Student: What is the target?

Tutor: A WYL domain-containing protein from Candidatus Nitrososphaera evergladensis, possibly just one domain of it. The site is mostly strands and loops, mixing aromatic, polar and charged side chains.

Student: The target sequence is: MAYVYHSIDEIIRAAIVSKNIIEFSYHNHDRIAEPHVYGIHNGRKQLLVYQIGGQSSSGNIPGWRRVNVDEMTSARITTQTFAGPRHYPSGQHGSFDEILAVVTYRDEIAE

The starting design, a helical 63-residue minibinder, is: ESPITREIRRMAKEVDDLQKAIEKEIAKAEKEGDEKRLAILFKMLFDAQDLESDLPRAEAAAQ

Computed backbone of the complex, before any changes:
Amino acid sequence: MAYVYHSIDEIIRAAIVSKNIIEFSYHNHDRIAEPHVYGIHNGRKQLLVYQIGGQSSSGNIPGWRRVNVDEMTSARITTQTFAGPRHYPSGQHGSFDEILAVVTYRDEIAE
Amino acid sequence: ESPITREIRRMAKEVDDLQKAIEKEIAKAEKEGDEKRLAILFKMLFDAQDLESDLPRAEAAAQ
Repeated sequence: MAYVYHSIDEIIRAAIVSKNIIEFSYHNHDRIAEPHVYGIHNGRKQLLVYQIGGQSSSGNIPGWRRVNVDEMTSARITTQTFAGPRHYPSGQHGSFDEILAVVTYRDEIAE
Repeated sequence: ESPITREIRRMAKEVDDLQKAIEKEIAKAEKEGDEKRLAILFKMLFDAQDLESDLPRAEAAAQ
């Protein structure tokens, strides 16, 4: 059954569960990235991504970004997938006050 | 432009430059397998990215 995503929260969670690459606009740049950790930090929802394409003012692509979810626009899930967690940053999950979703090596689908 | 707006834009450039410098140090720590230094450097990187997000808000408030 085709699934219609109504919110950025649903898009992020689905992409993390299924390990899909996402596209979104953030700070006037189009981004193509792997979503790794979705959580709350200092009262704001943030998403740790590994940006693999698009643009960034800081210059490094690929590179790790932790973005404010409320500043993401035009988010969509692509058909491309990624393997799962990367070695880095293995300890940075502790910088979130609360974890909402985390990418895993498991191939379980749909939550 | 106001002096506050000019200064905030200068700070934004410095934050961008800082992120690039931190990323260079991350690459060095990755090559050396130094997990303790990697954890510190990534925390620094993400703190800089939080600053990057906050500077436009400060600029808008100064308008």

How much is known about their binding?

Tutor: Nothing here is measured; every structure and every effect on binding is a model's prediction. Each step is compared with the running best, initially the starting design.

Student: Is D16→A + F42→Y a gain or a loss for binding?

Tutor: A predicted wash, so neither substitution is kept. In the binder's first helix, D16 only grazes target S57, while alanine rests against S58. In its second helix, tyrosine lies against target W64, Y88 and P89, just as F42 does. That patch seems to accept either aromatic ring.

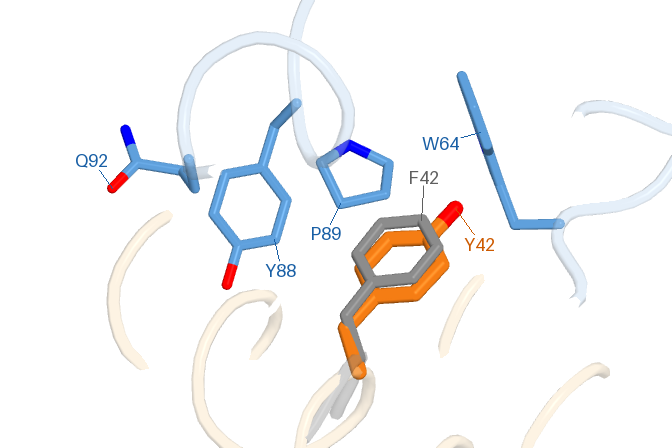
F42→Y beside target W64, Y88 and P89, with the old side chain gray, the new one orange and target residues blue. Throughout, dashed lines are the polar contacts of just the one model drawn; the text goes by what most predictions agree on, which may be fewer bonds.

Student: Does K20→N + L38→V bind more or less avidly than the running best?

Tutor: About equally, by prediction, and the design stays unchanged. In the first helix, K20 leans on target S58, whereas asparagine hydrogen-bonds to the backbone of G59. In the second, the smaller valine preserves L38's contact with target Y88.

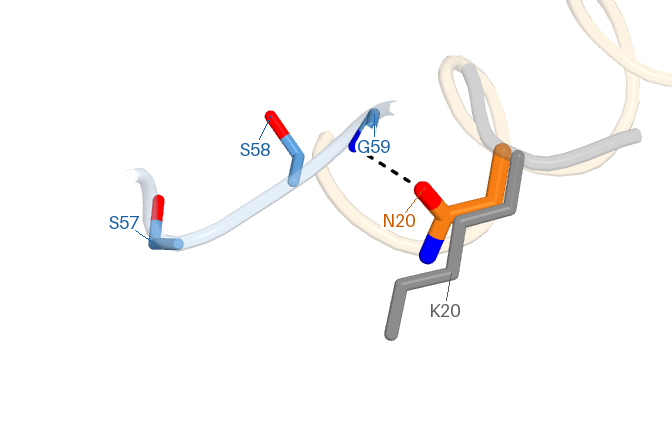
K20→N with target S57, S58 and G59.

Student: Is Q19→V + E23→K deleterious?

Tutor: Yes, severely so in the prediction. Binder Q19 normally sits against target S58, and E23 touches and hydrogen-bonds to N60. The variant cannot be placed reliably, so its contacts are unknown. Valine is less suited to a helix, and lysine brings positive charge near target R65, but either explanation is conjecture.

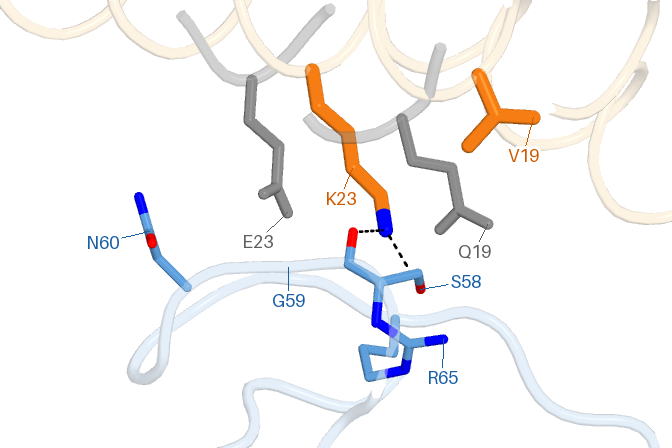
Q19→V + E23→K with target S58, G59, N60 and R65.

Student: Consider D50→L. Does it raise, lower or preserve binding?

Tutor: It lowers predicted binding. Binder D50, in the second helix, hydrogen-bonds to target Q46 and forms a salt bridge with R66. Leucine touches both but can make neither bond, and binder K20 also loses contact with target S58. I infer that filling this space is a poor replacement for pairing with its polar groups.

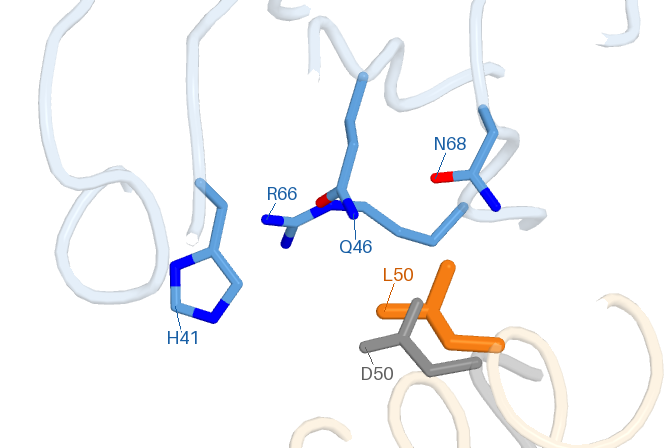
D50→L among target H41, Q46, R66 and N68.

Student: F46→D + D50→M: good idea or bad idea?

Tutor: Bad idea; modelled binding drops. Binder F46 nestles among target L48, W64, R66 and P89. Aspartate there instead forms a salt bridge with R66, touches G94 and hydrogen-bonds to the S95 backbone. Methionine meets target H41 and R66 without D50's polar bonds.

Elsewhere, binder A39 gains a backbone hydrogen bond to target Y88, while binder R57 loses its salt bridge with target E71 and settles against R44. Relocating the acid apparently cannot make up for everything surrendered.

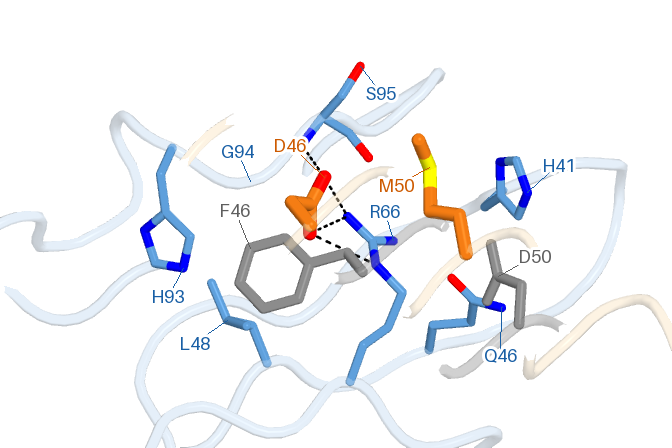
F46→D + D50→M with target Q46, L48, R66, G94 and S95.

Student: Good or bad for binding: F46→Y + R57→W?

Tutor: Bad, according to the prediction. Tyrosine retains F46's contacts with target L48, W64 and R66, though not P89. Binder R57, late in the second helix, pairs with target E71 despite the like charge of R44 nearby; tryptophan finds no lasting partner. Binder Q19 and K20 also leave target S58. I suspect the tryptophan, but this pair cannot establish that.

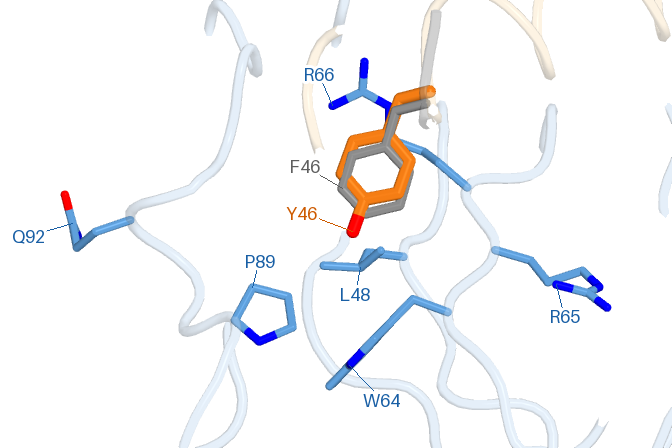
F46→Y with target L48, W64, R66 and P89.

Student: Is Q49→Y a gain or a loss?

Tutor: A large predicted loss. Binder Q49, in the second helix, hydrogen-bonds to the backbone of target W64 and R66 and lies along R65. With tyrosine, no dependable arrangement emerges. Glutamine's slim amide can both donate and accept hydrogen bonds, and a bulky ring probably cannot fit the strand in the same way.

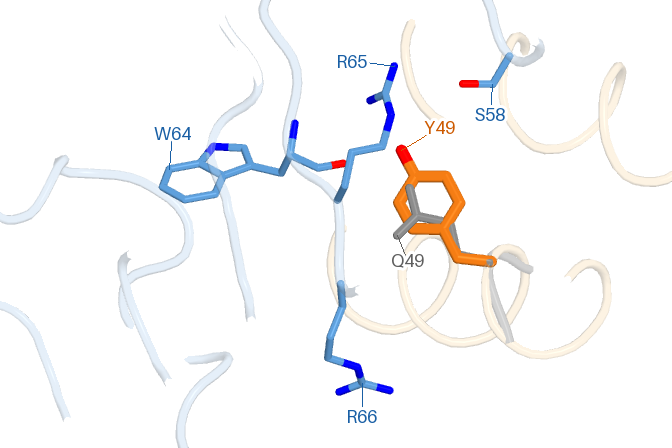
Q49→Y laid onto the earlier design's pose, with target W64, R65 and R66.

Student: Does E23→F bind more or less avidly?

Tutor: More avidly, the model predicts, and it becomes the running best. Phenylalanine gives up E23's hydrogen bond to target N60 but still rests against that residue and now reaches R65. Aromatic faces pair well with arginine's flat, charged end, which may explain the gain. The lost hydrogen bond was evidently dispensable.

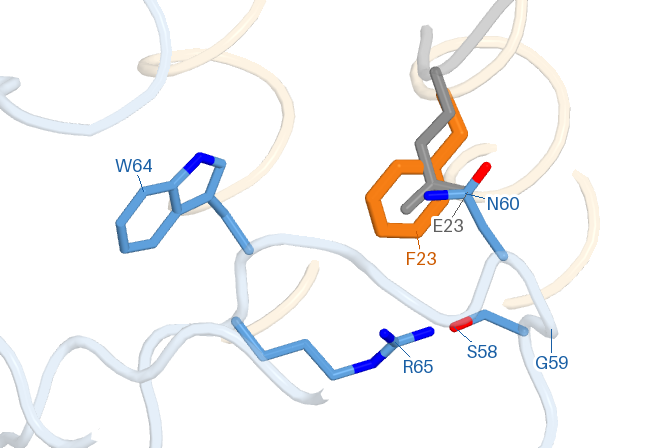
E23→F with target N60, W64 and R65.

Student: Is E30→Q + E52→Q deleterious?

Tutor: Yes, the predicted loss is large. Binder E30, in the first helix, has no persistent target contact, while E52, in the second, touches and hydrogen-bonds to target H27. The variant has no trustworthy placement. Removing negative charge might matter opposite an arginine-rich site, but the contacts do not explain so steep a fall.

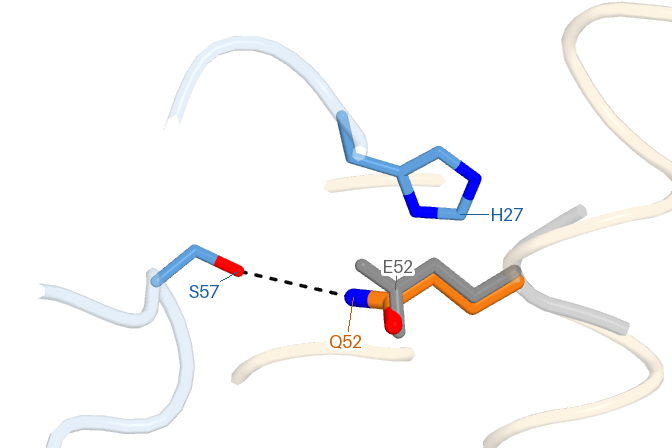
E52→Q with target H27 and S57.

Student: Consider E35→D + F46→Y. Raise, lower or preserve?

Tutor: It preserves predicted binding and is not kept. Binder E35, early in the second helix, has no regular partner, and aspartate only brushes target Y88. Tyrosine matches F46's contacts with target L48, W64 and R66. That ring seems tolerated, adding to the suspicion of R57→W earlier, although the background differs.

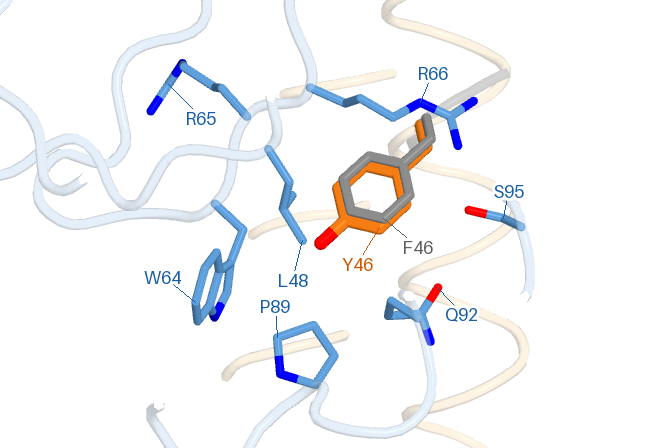
F46→Y with target L48, W64, R65 and R66.

Student: D16→A + P56→F: good idea or bad idea?

Tutor: Good idea; predicted affinity rises greatly, and this becomes the running best, with F23 retained. Alanine still touches target S57, without the hydrogen bond D16 had been making. Binder P56, in the second helix, has no stable contact, whereas phenylalanine lies against target H27. Binder E52 stops leaning on H27, and binder S53 loses its hydrogen bond to target Y26.

Student: Which substitution accounts for that?

Tutor: Neither is isolated. D16→A was part of a neutral pair earlier, which points toward P56→F. Phenylalanine offers the histidine a ring to pack against, and removing proline restores a backbone hydrogen-bond donor that may steady the helix.

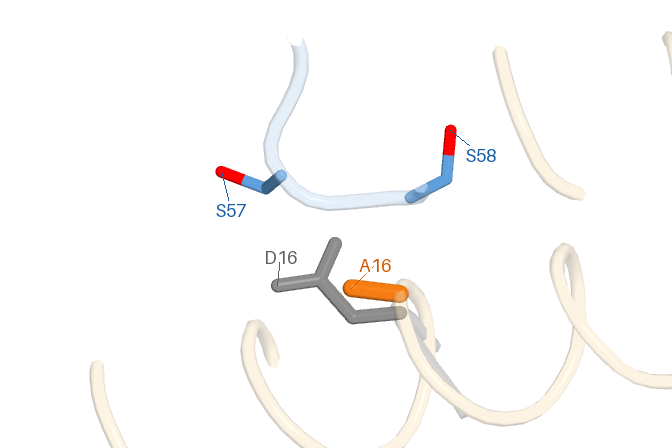
D16→A with target S57 and S58.

Student: Good or bad for binding: L38→M?

Tutor: Neither, by prediction, so leucine stays. Binder L38 touches target Y88, while the more flexible methionine holds no consistent contact. Losing that contact costs little, suggesting this position is peripheral.

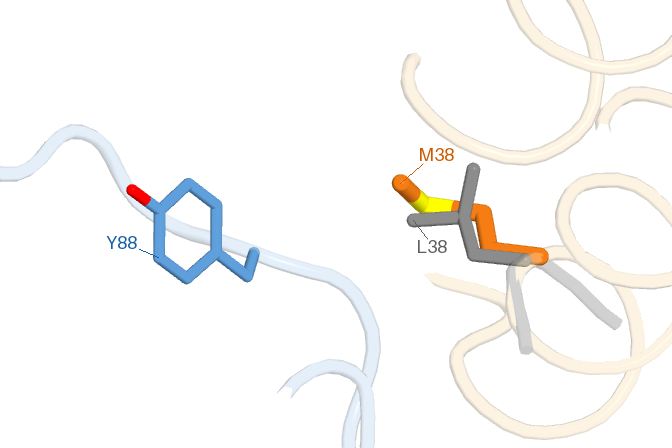
L38→M with target Y88.

Student: Is F42→R + R57→W a gain or a loss?

Tutor: A heavy predicted loss, with no reliable pose to inspect. Binder F42 had covered target W64, Y88 and P89, and binder R57 had touched target E71 and formed a salt bridge with it. Arginine would put a charge into a largely nonpolar patch, while tryptophan cannot pair with the acid. Either or both could be responsible.

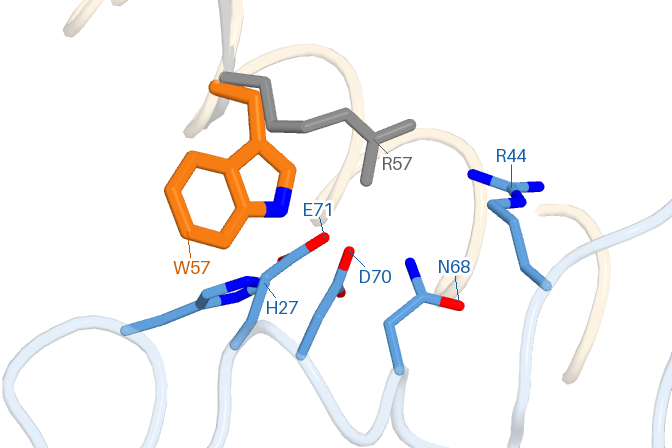
R57→W laid onto the earlier design's pose, with target R44, N68 and E71.

Student: Does F23→Y + R57→Q bind more or less avidly?

Tutor: About equally in the model, so the running best stands. Tyrosine keeps F23's contact with target N60, drops R65 and hydrogen-bonds to the W64 backbone, while binder Q49 loses its own bond there. Glutamine still touches target E71, replacing the salt bridge with a hydrogen bond and removing the like charge near R44. Binder F56 also reaches target N28. These exchanges may roughly cancel.

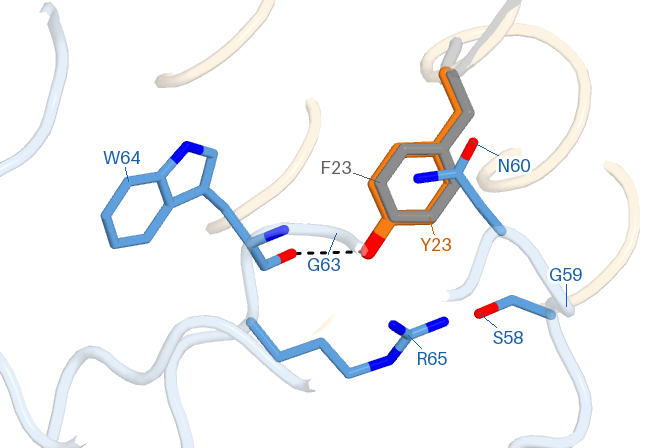
F23→Y with target N60, W64 and R65.

Student: Is D50→V deleterious?

Tutor: Yes, predicted binding is weaker. Valine scarcely reaches target Q46 and loses D50's hydrogen bond there, along with the salt bridge to R66. Further off, binder E35 gains a hydrogen bond to target Y88, while binder A39 loses its backbone bond to it. As with leucine and methionine, a nonpolar side chain seems unable to do the aspartate's job.

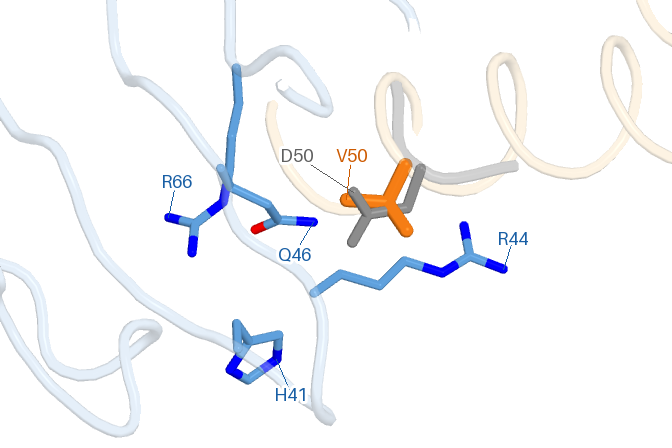
D50→V with target H41, R44, Q46 and R66.

Student: Consider A39→I + R57→N. Raise, lower or preserve?

Tutor: Computed binding is preserved, and neither substitution is carried forward. Isoleucine, in the second helix, trades A39's backbone hydrogen bond to target Y88 for packing against it. Asparagine hydrogen-bonds to target E71 in place of the salt bridge, and binder F56 again reaches target N28. A polar partner for E71 may suffice without a positive charge.

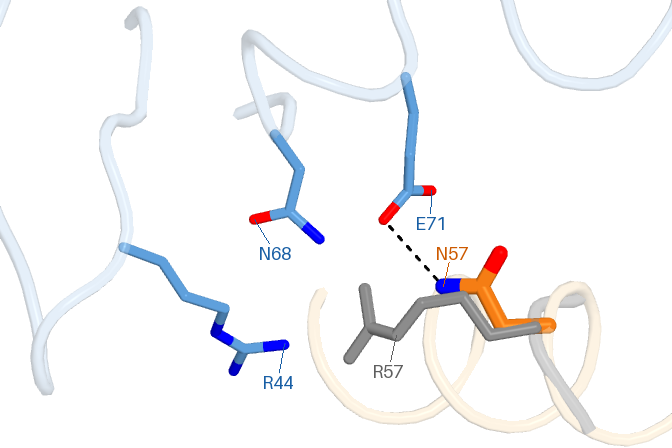
R57→N with target R44, N68 and E71.

Student: Which design is best overall?

Tutor: The one carrying D16→A + E23→F + P56→F. It is predicted to bind far better than the start, with a confidently modelled interface.

Its sequence is: ESPITREIRRMAKEVADLQKAIFKEIAKAEKEGDEKRLAILFKMLFDAQDLESDLFRAEAAAQ

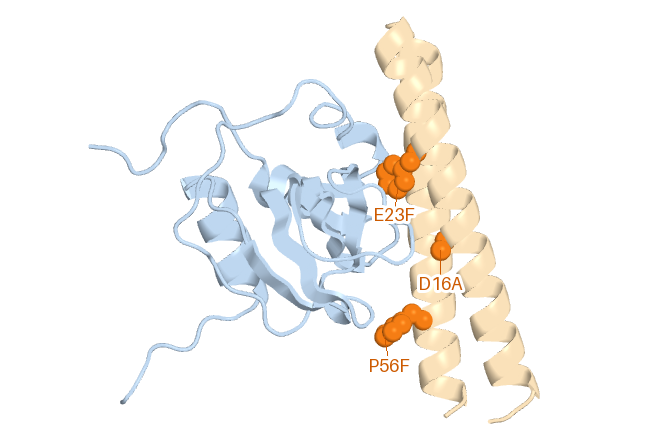
The whole final complex, with the target pale blue, the binder pale orange and side chains that differ from the start as orange spheres.

Student: What does this target want from a binder?

Tutor: The predictions favor a second helix that combines aromatic packing with well-placed polar groups. Binder positions 42 and 46 suit phenylalanine or tyrosine against the surface around target W64. The clearest polar preferences are binder Q49, bonding to the backbone of target W64 and R66, and binder D50, pairing with target Q46 and R66. The final model also links binder S53 to target N68 and E71, and binder D54 to target R44, though neither position is varied.

Flanking these, the predictions favor an aromatic ring at binder 23, beside target N60, and probably phenylalanine at binder 56, against target H27, which arrives together with alanine at 16. Binder 57 accepts arginine, glutamine or asparagine facing target E71, and positions 20, 38 and 39 show some latitude.

They disfavor tyrosine at binder 49 and nonpolar replacements at 50. On evidence from paired substitutions only, they also warn against charges at 42 or 46, tryptophan at 57, valine at 19 with lysine at 23, and neutralizing E30 and E52 together.